# Fitting a minibinder to a STAS domain

The surface covered by this binder belongs to a STAS domain-containing protein from Undibacterium. It is built mostly from helices and the loops beside them, with aliphatic side chains and a tyrosine lying among polar and charged groups. A 93-residue minibinder meets it with its first two helices.

The target sequence, which may be one domain of the protein: MSMQAANDLNVNSATAILQSGLVAIAAGSTDFDMSRYTVVDSVAVTVMLAWQRAAVAAGKTATFRGVQDNLRSLIALYGVTDLLALEDQERH

The starting binder: SKEEEKYRKFVRRIFFLVVGLLEKYGNTEVFDPFKEFHKAIIQGDKEGAKEAAEKLLKKAEKILKDNKDDEDIAKEFKDAIKYIEELREEIIK

In silico complex, binder last:
Amino acid sequence: MSMQAANDLNVNSATAILQSGLVAIAAGSTDFDMSRYTVVDSVAVTVMLAWQRAAVAAGKTATFRGVQDNLRSLIALYGVTDLLALEDQERH
Amino acid sequence: SKEEEKYRKFVRRIFFLVVGLLEKYGNTEVFDPFKEFHKAIIQGDKEGAKEAAEKLLKKAEKILKDNKDDEDIAKEFKDAIKYIEELREEIIK
């Protein structure tokens, strides 16, 4: 079955997801839709910061949309909220 | 308090060490002890955090040994590990 663990950003998927984002950054894409990652653990924050630092090295800034509450709590726990450009979608 | 500040610094230094190892070596061997570390932190279990950090630092040292990198880069990681170990020893349960 080729159904990917697309909703998982955890210890088992982190390396593959990290590499996919690094490829995107090298291709000039630095806007990350995080809404797909509903199953996360603490390593997800390490991937996000690695993406951010790779984007900065390329002269850009990573932006993160759709970060869910569980992931926001992990980011806050490690005190790196101000290091990541988290976007909230305003309600209309 | 000075104790809480040292603990928060310890937590942040562990986090940035993990990120650095991931970035430089693409190595995930520290992820299991990092998850143990995370669990201990959210439970307020300072002894568990110190134990998980010890495991994490040993794995970090192994990563450095196995990769035979530039001496300056390896020294930066080794210095970070040594400083984290000093912080770990200062944490009061």

All structures here are computer predictions, and every outcome is calculated from the modelled interface rather than measured. Each mutant carries one or two swaps in the binder and is compared with the incumbent, the best design so far.

## The middle of helix 1 and the face of helix 2

The binder bearing V19->R and K35->M is predicted to underperform the incumbent by a wide margin. In the starting design, V19 on helix 1 packs against the target's T46 and L49, while K35 on helix 2 touches the target's V11 and forms a salt bridge with its D41. The mutant cannot be placed on the target with confidence. Arginine may be too long for the valine's site, and methionine cannot make a salt bridge, so either swap could be responsible.

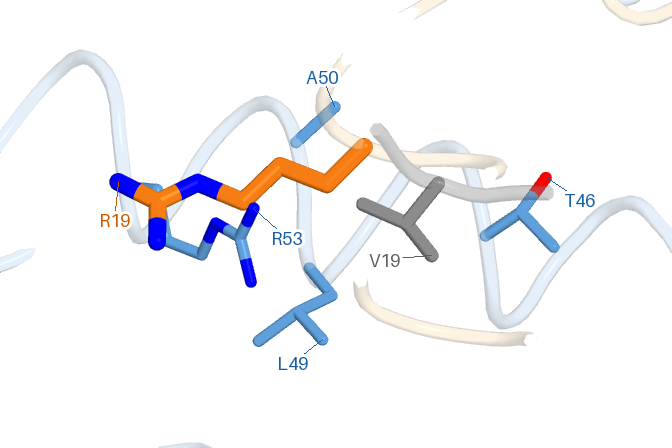
V19->R, laid onto the earlier design's pose near the target's T46, L49, A50 and R53, with the old side chain in gray, the new one in orange and target residues in blue. Each close-up shows one of several predicted models, with close polar atoms joined by dashes; only those that persist from model to model count as bonds in the text.

Judged against the incumbent, V19->L with F31->Y confers greatly diminished predicted binding. Again no reliable pose emerges. Leucine keeps position 19 hydrophobic but needs more room. F31, on helix 2, rests on the target's V11, A14 and V43, a nonpolar patch that may offer a tyrosine hydroxyl no partner. The two effects cannot be separated.

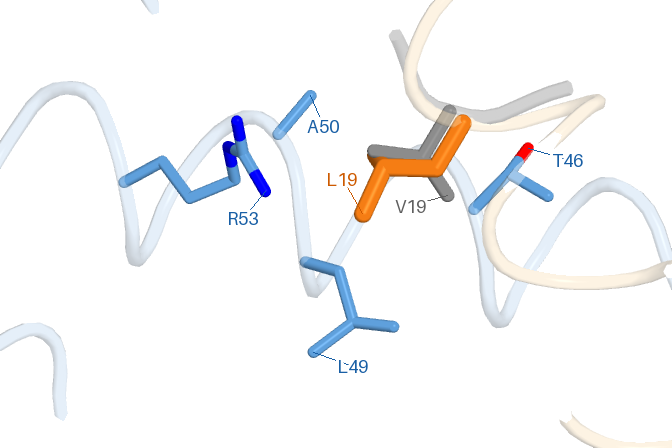
V19->L beside the target's T46, L49, A50 and R53.

The pair E23->A and I41->K is a large loss for predicted binding, and leaves the pose uncertain. The binder's E23 had lain against the target's A50 and formed a salt bridge with R53, which alanine cannot do. Its I41, on helix 2, had covered the target's L77 and Y78, where lysine would bring a charge to a largely hydrophobic contact. Either change is a plausible cause.

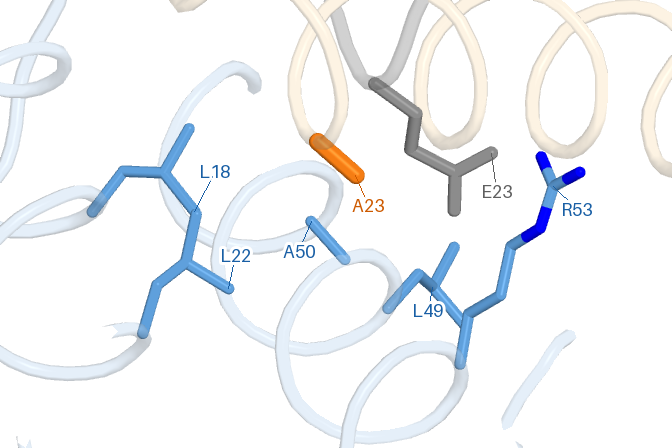
E23->A with the target's L49, A50 and R53 among the residues nearby.

## Helix 4 and the rim of the interface

E89->K is computed to be a probable impairment, and a severe one. E89 sits on the binder's helix 4 and has no steady contact with the target, yet the mutant has no dependable pose. The contacts do not explain this. The starting pose may simply be easy to upset, which is a reason to be cautious about the chemical explanations offered so far.

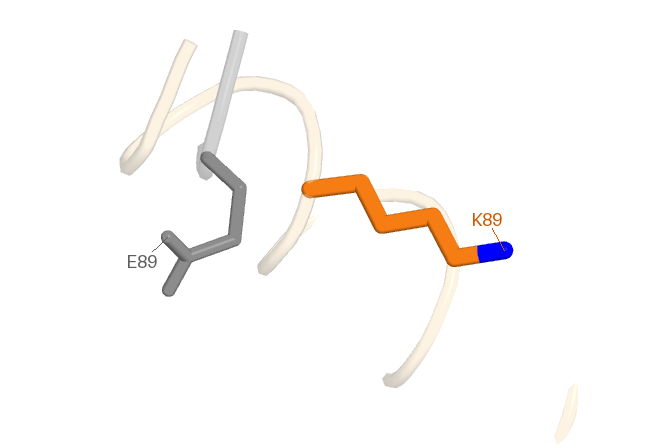
E89->K, laid onto the earlier design's pose, with no target residue close enough to be drawn.

With R12->Y, the modelled association of binder and target seems to deteriorate sharply. R12, on helix 1, donates a hydrogen bond to the backbone of G79 in a target loop. A stiff tyrosine may be unable to reach the backbone as a flexible arginine does, although the mutant gives no trustworthy pose in which to check.

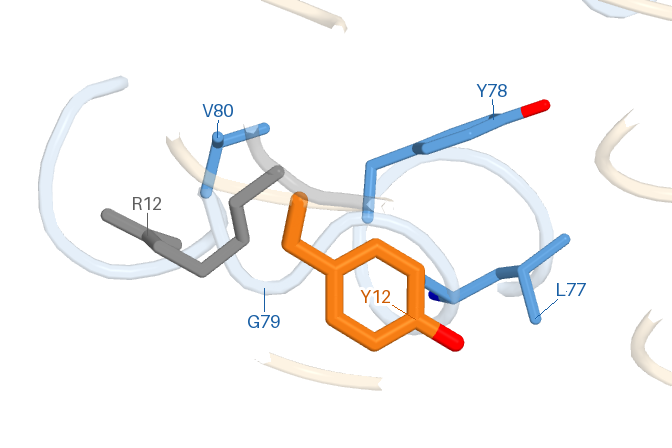
R12->Y, laid onto the earlier design's pose near the target's L77, Y78, G79 and V80.

The binder bearing both R12->Y and F31->Y is predicted to fall far below the incumbent. It too lacks a settled pose, so neither the bond to the target's G79 nor the packing around its V43 can be followed. Since R12->Y does as much alone, this mutant says little about position 31.

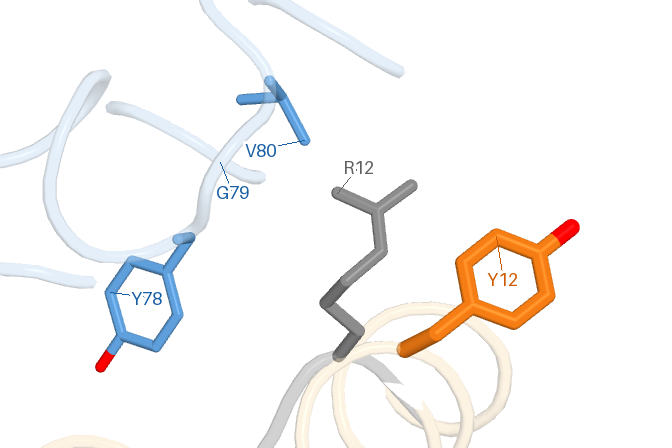
R12->Y from the double mutant, laid onto the earlier design's pose beside the target's Y78, G79 and V80.

Against the incumbent, T28->V with D32->N confers much weaker predicted binding. T28, in a binder loop, only grazes the target's T15, and D32 on helix 2 only grazes the target's V11. Such faint contacts do not account for the mutant's uncertain placement. The starting design remains the incumbent.

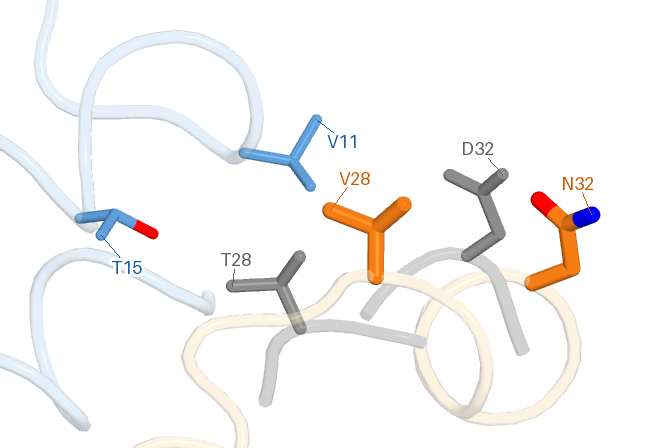
T28->V and D32->N near the target's V11 and T15.

## The inner face of helix 1

The pair F15->I and L22->F is a gain for predicted binding. The binder's I15 keeps the phenylalanine's contacts with the target's V45, T46, L49 and Y78, giving up V80. Two turns along the helix, L22 had touched the target's L18, T46 and V47, whereas F22 lies across A14, T15 and L18.

Other binder residues adjust. R12 gains a salt bridge with the target's D82, F16 loses contact with L49 and V80, and F31 leaves A14. Moving bulk from one position to the other may seat the helix better, but neither swap can be credited alone. Both are carried forward in the new incumbent.

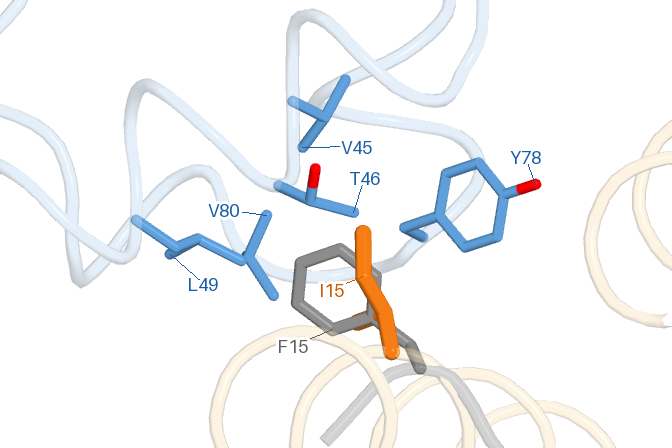
F15->I among the target's V45, T46, L49, Y78 and V80.

V19->S is computed to be a probable improvement, and a large one. In the incumbent, the binder's V19 packs against the target's T46, L49, A50 and R53. Serine still touches T46 and L49, and adds hydrogen bonds to the target backbone at T46 and A50. It also bonds to R53 through both its side chain and its backbone. The binder's V18 now reaches T46 and its R12 reaches L83, while E23 packs less against R53.

A small hydroxyl-bearing side chain appears to let the helices approach closely while satisfying polar groups that valine can only cover. That reading also fits the poor showing of mutants with arginine or leucine here. S19 joins the incumbent.

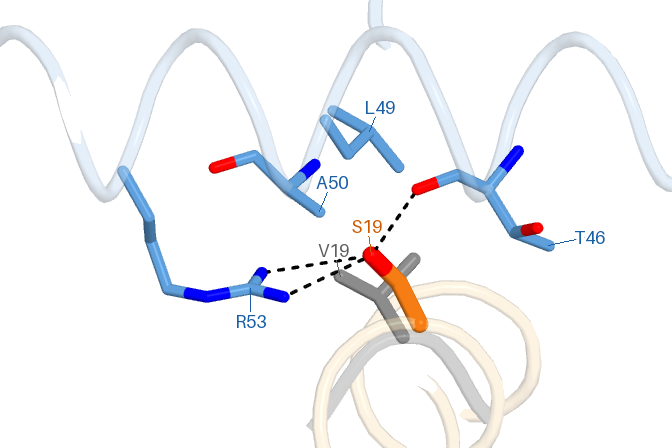
V19->S beside the target's T46, L49, A50 and R53.

## Around the target's R53, L49 and L77

With G20->D and I41->V, the modelled association seems to deteriorate. The binder's G20, on helix 1, scarcely meets the target's R53, and aspartate forms a salt bridge with it. Meanwhile the shorter V41 holds the target's L77 but no longer reaches Y78. The cost could lie in that lost packing or in placing a side chain at position 20. In either case, a new salt bridge does not guarantee a better design.

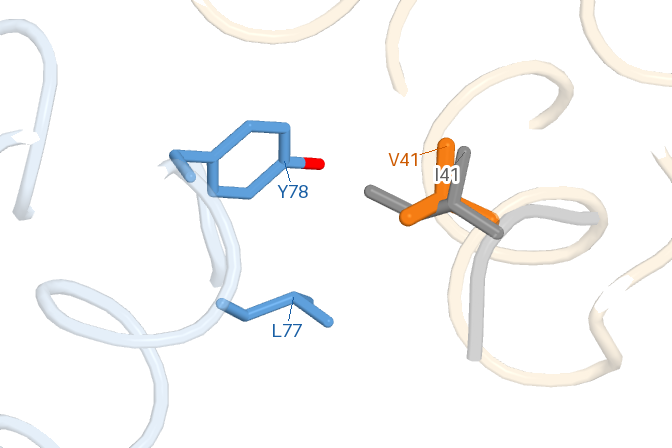
I41->V next to the target's L77 and Y78.

The binder bearing F16->I is predicted to perform like the incumbent. In the incumbent's model, F16 on helix 1 again spans the target's L49 and V80, as well as L83. Isoleucine retains only L83, and the binder's I42 also loses touch with the target's L77. The aromatic ring therefore seems dispensable when a smaller hydrophobic group takes its place. The swap is not kept.

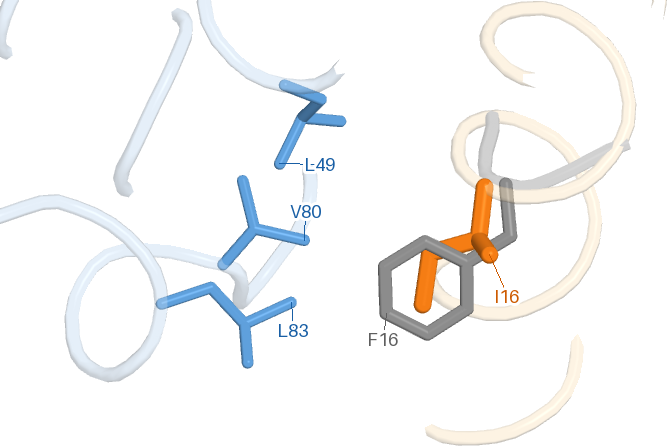
F16->I near the target's L49, V80 and L83.

Judged against the incumbent, F16->G with S19->N confers far poorer predicted binding, with no convincing pose. Glycine removes the side chain that covered the target's L49, V80 and L83, and tends to destabilize a helix. Asparagine is polar but larger than serine, and may not fit the hydrogen-bonding site around the target's T46, A50 and R53. Either could do the damage.

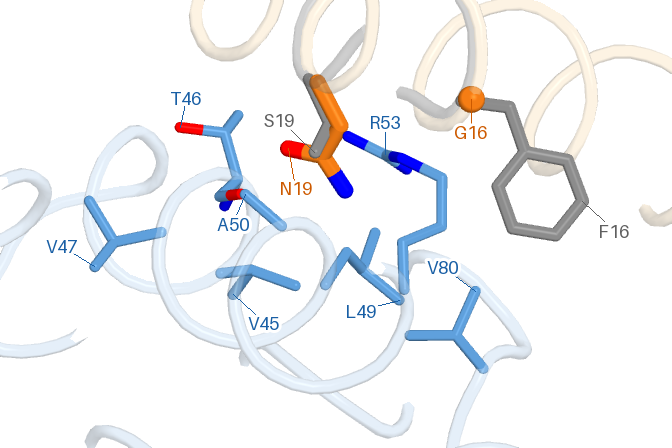
F16->G and S19->N, laid onto the earlier design's pose near target residues including T46, L49, A50, R53 and V80.

## Around the target's Y78 and S42

The pair V11->R and H38->E is a gain for predicted binding. The binder's V11, on helix 1, had simply packed against the target's Y78. Arginine preserves that contact and extends to hydrogen-bond with the backbone of L77. On helix 2, H38 had touched the target's S42 and bonded to Y78. Glutamate gives up the Y78 bond and instead bonds to both the side chain and the backbone of S42.

The binder's K35 loses contact with the target's V11, and its I42 with L77. Both new side chains find partners in the target backbone, which may explain the advance, though their shares are unknown. This mutant becomes the incumbent.

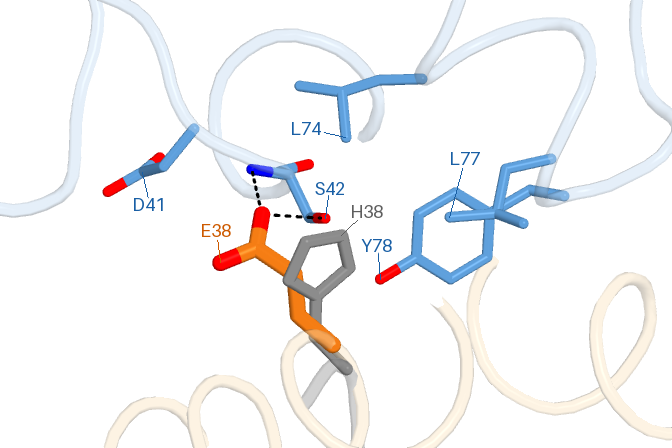
H38->E among the target's D41, S42, L74, L77 and Y78.

F16->I with F37->V is computed to be a probable impairment, and a large one. The binder's I16 touches the target's V80 and L83, just as F16 does in this incumbent. On helix 2, however, F37 had packed against the target's Y78, and valine makes no steady contact. The binder's F34 also loses V43 and T46, and its V18 loses T46. New contacts from R11 to the target's L77 and from F31 to T46 do not compensate.

Because F16->I alone was neutral in the previous incumbent, suspicion falls on F37->V. The ring at 37 may both cover the target's tyrosine and support neighbouring binder side chains.

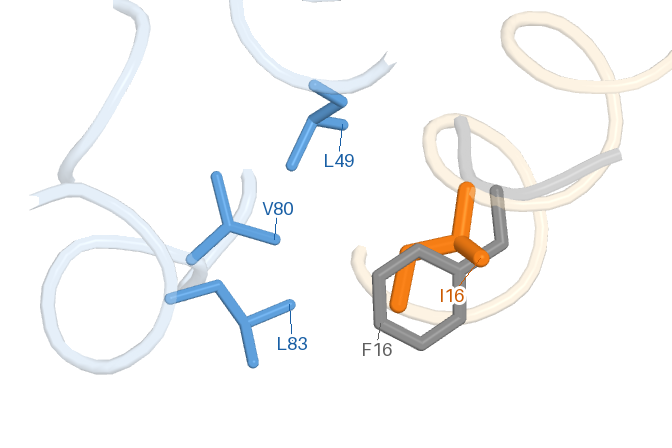
F16->I, from the mutant that also carries F37->V, near the target's L49, V80 and L83.

## Helix 2 and its neighbours

With F31->M, the modelled association seems to hold. The binder's F31 touches the target's V11 and V43, while methionine reaches only V11. The binder's S19 also loses its bond to the backbone of the target's A50, without evident cost. A flexible hydrophobic side chain appears sufficient at 31, but brings no advantage, and phenylalanine stays.

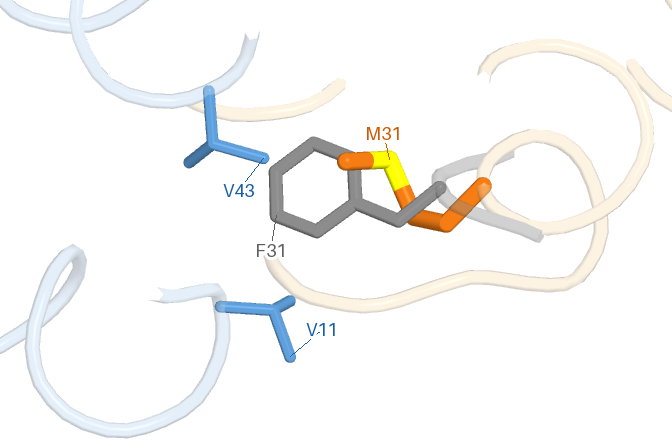
F31->M beside the target's V11 and V43.

The binder bearing V30->I and K50->V is predicted to match the incumbent. These positions, on binder helices 2 and 3, make no steady contact with the target before or after the swaps, consistent with the unchanged outcome. Neither is carried forward.

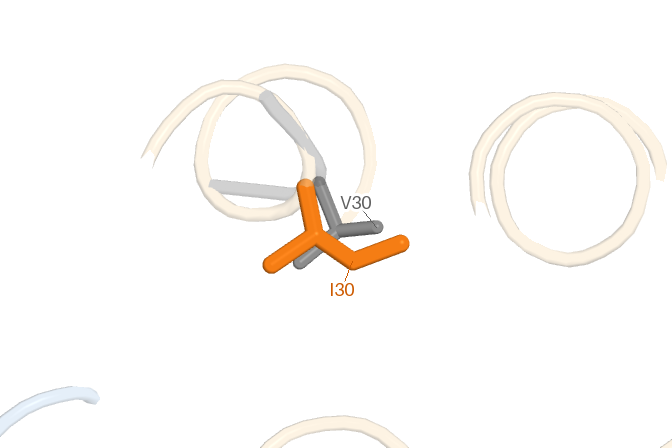
V30->I, with no target residue close enough to be drawn.

Against the incumbent, G20->N with I41->G confers greatly diminished predicted binding. The binder's N20 packs against the target's R53, but G41 abandons L77 and Y78. Along helix 2, F37 loses the target's Y78, F34 loses V43, and E38 trades its bond to the S42 backbone for one to Y78. The binder's R11 gains packing on L77 and its F16 on L49. This spread of changes suggests that the binder has shifted, and either swap could have moved it.

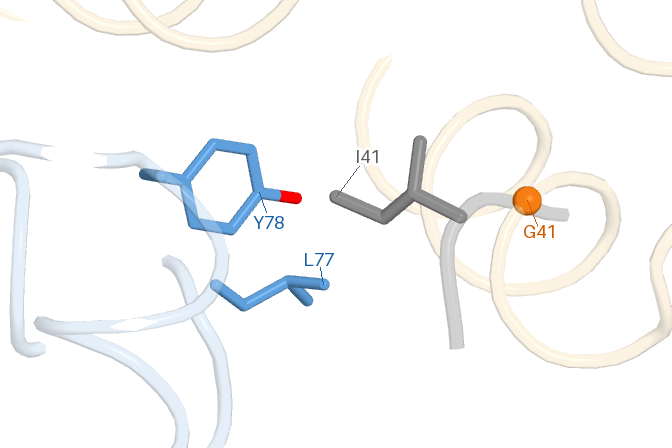
I41->G next to the target's L77 and Y78.

The pair F34->L and I41->G is predicted to be binding-neutral. The binder's F34, on helix 2, spans the target's S42, V43, T46 and Y78, while leucine keeps only S42. G41 just brushes the target's L77, and the binder's E38 gains contact with L74. The contacts do not explain why so much lost packing costs so little, and the incumbent stays.

Glycine at 41 is evidently tolerable in at least one setting. Both mutants with a side chain at position 20 fared worse, so that position becomes the stronger suspect, although it was never changed alone.

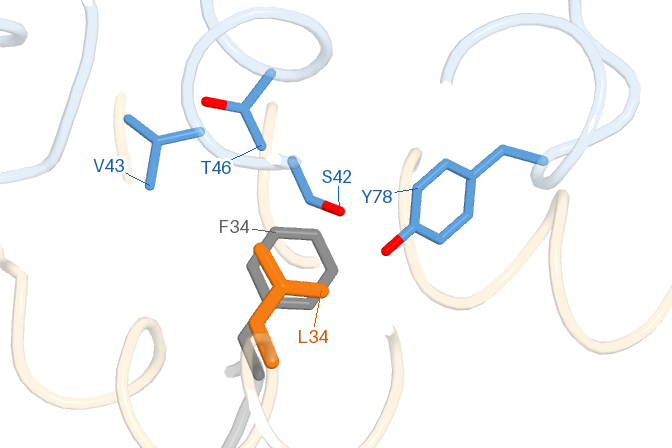
F34->L among the target's S42, V43, T46 and Y78.

## What the target asks of a binder

The best design carries F15->I, L22->F, V19->S, V11->R and H38->E. It has a confidently modelled interface and is predicted to bind far better than the starting design.

Its sequence: SKEEEKYRKFRRRIIFLVSGLFEKYGNTEVFDPFKEFEKAIIQGDKEGAKEAAEKLLKKAEKILKDNKDDEDIAKEFKDAIKYIEELREEIIK

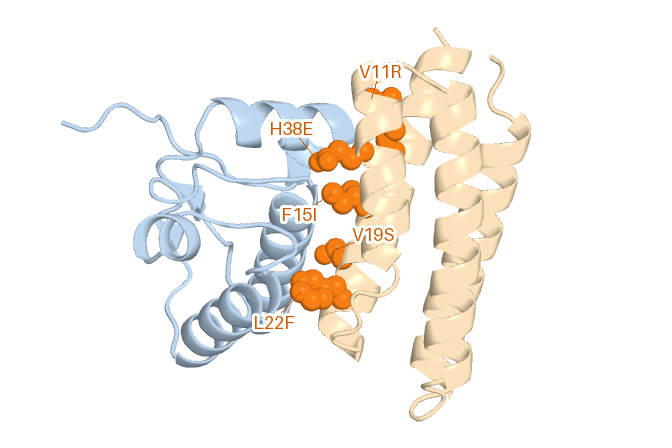
The whole final complex, with the target in pale blue, the binder in pale orange and the side chains that differ from the start as orange spheres.

The predictions favor a small hydrogen-bonding side chain at binder position 19, facing the target's T46, A50 and R53. Serine there is the one swap shown to help by itself. Around it they favor hydrophobic packing, with isoleucine at 15 against the target's V45, T46, L49 and Y78, and phenylalanine at 22 across A14, T15 and L18, a pair tested only together. An aromatic ring at binder position 37, against the target's Y78, also appears important.

At the margins, the favored design uses polar side chains with specific partners. The binder's R11 reaches the backbone of the target's L77, R12 reaches the G79 backbone and D82, E38 bonds to S42, and E23 pairs with R53. Binder positions 16 and 31 accept other hydrophobic residues, and 34 and 41 tolerate being trimmed together.

The predictions argue against tyrosine at binder position 12, at least in the starting design. More tentatively, since these swaps came in pairs, they argue against side chains larger than serine at 19, against replacing glycine at 20, and against shrinking the ring at 37.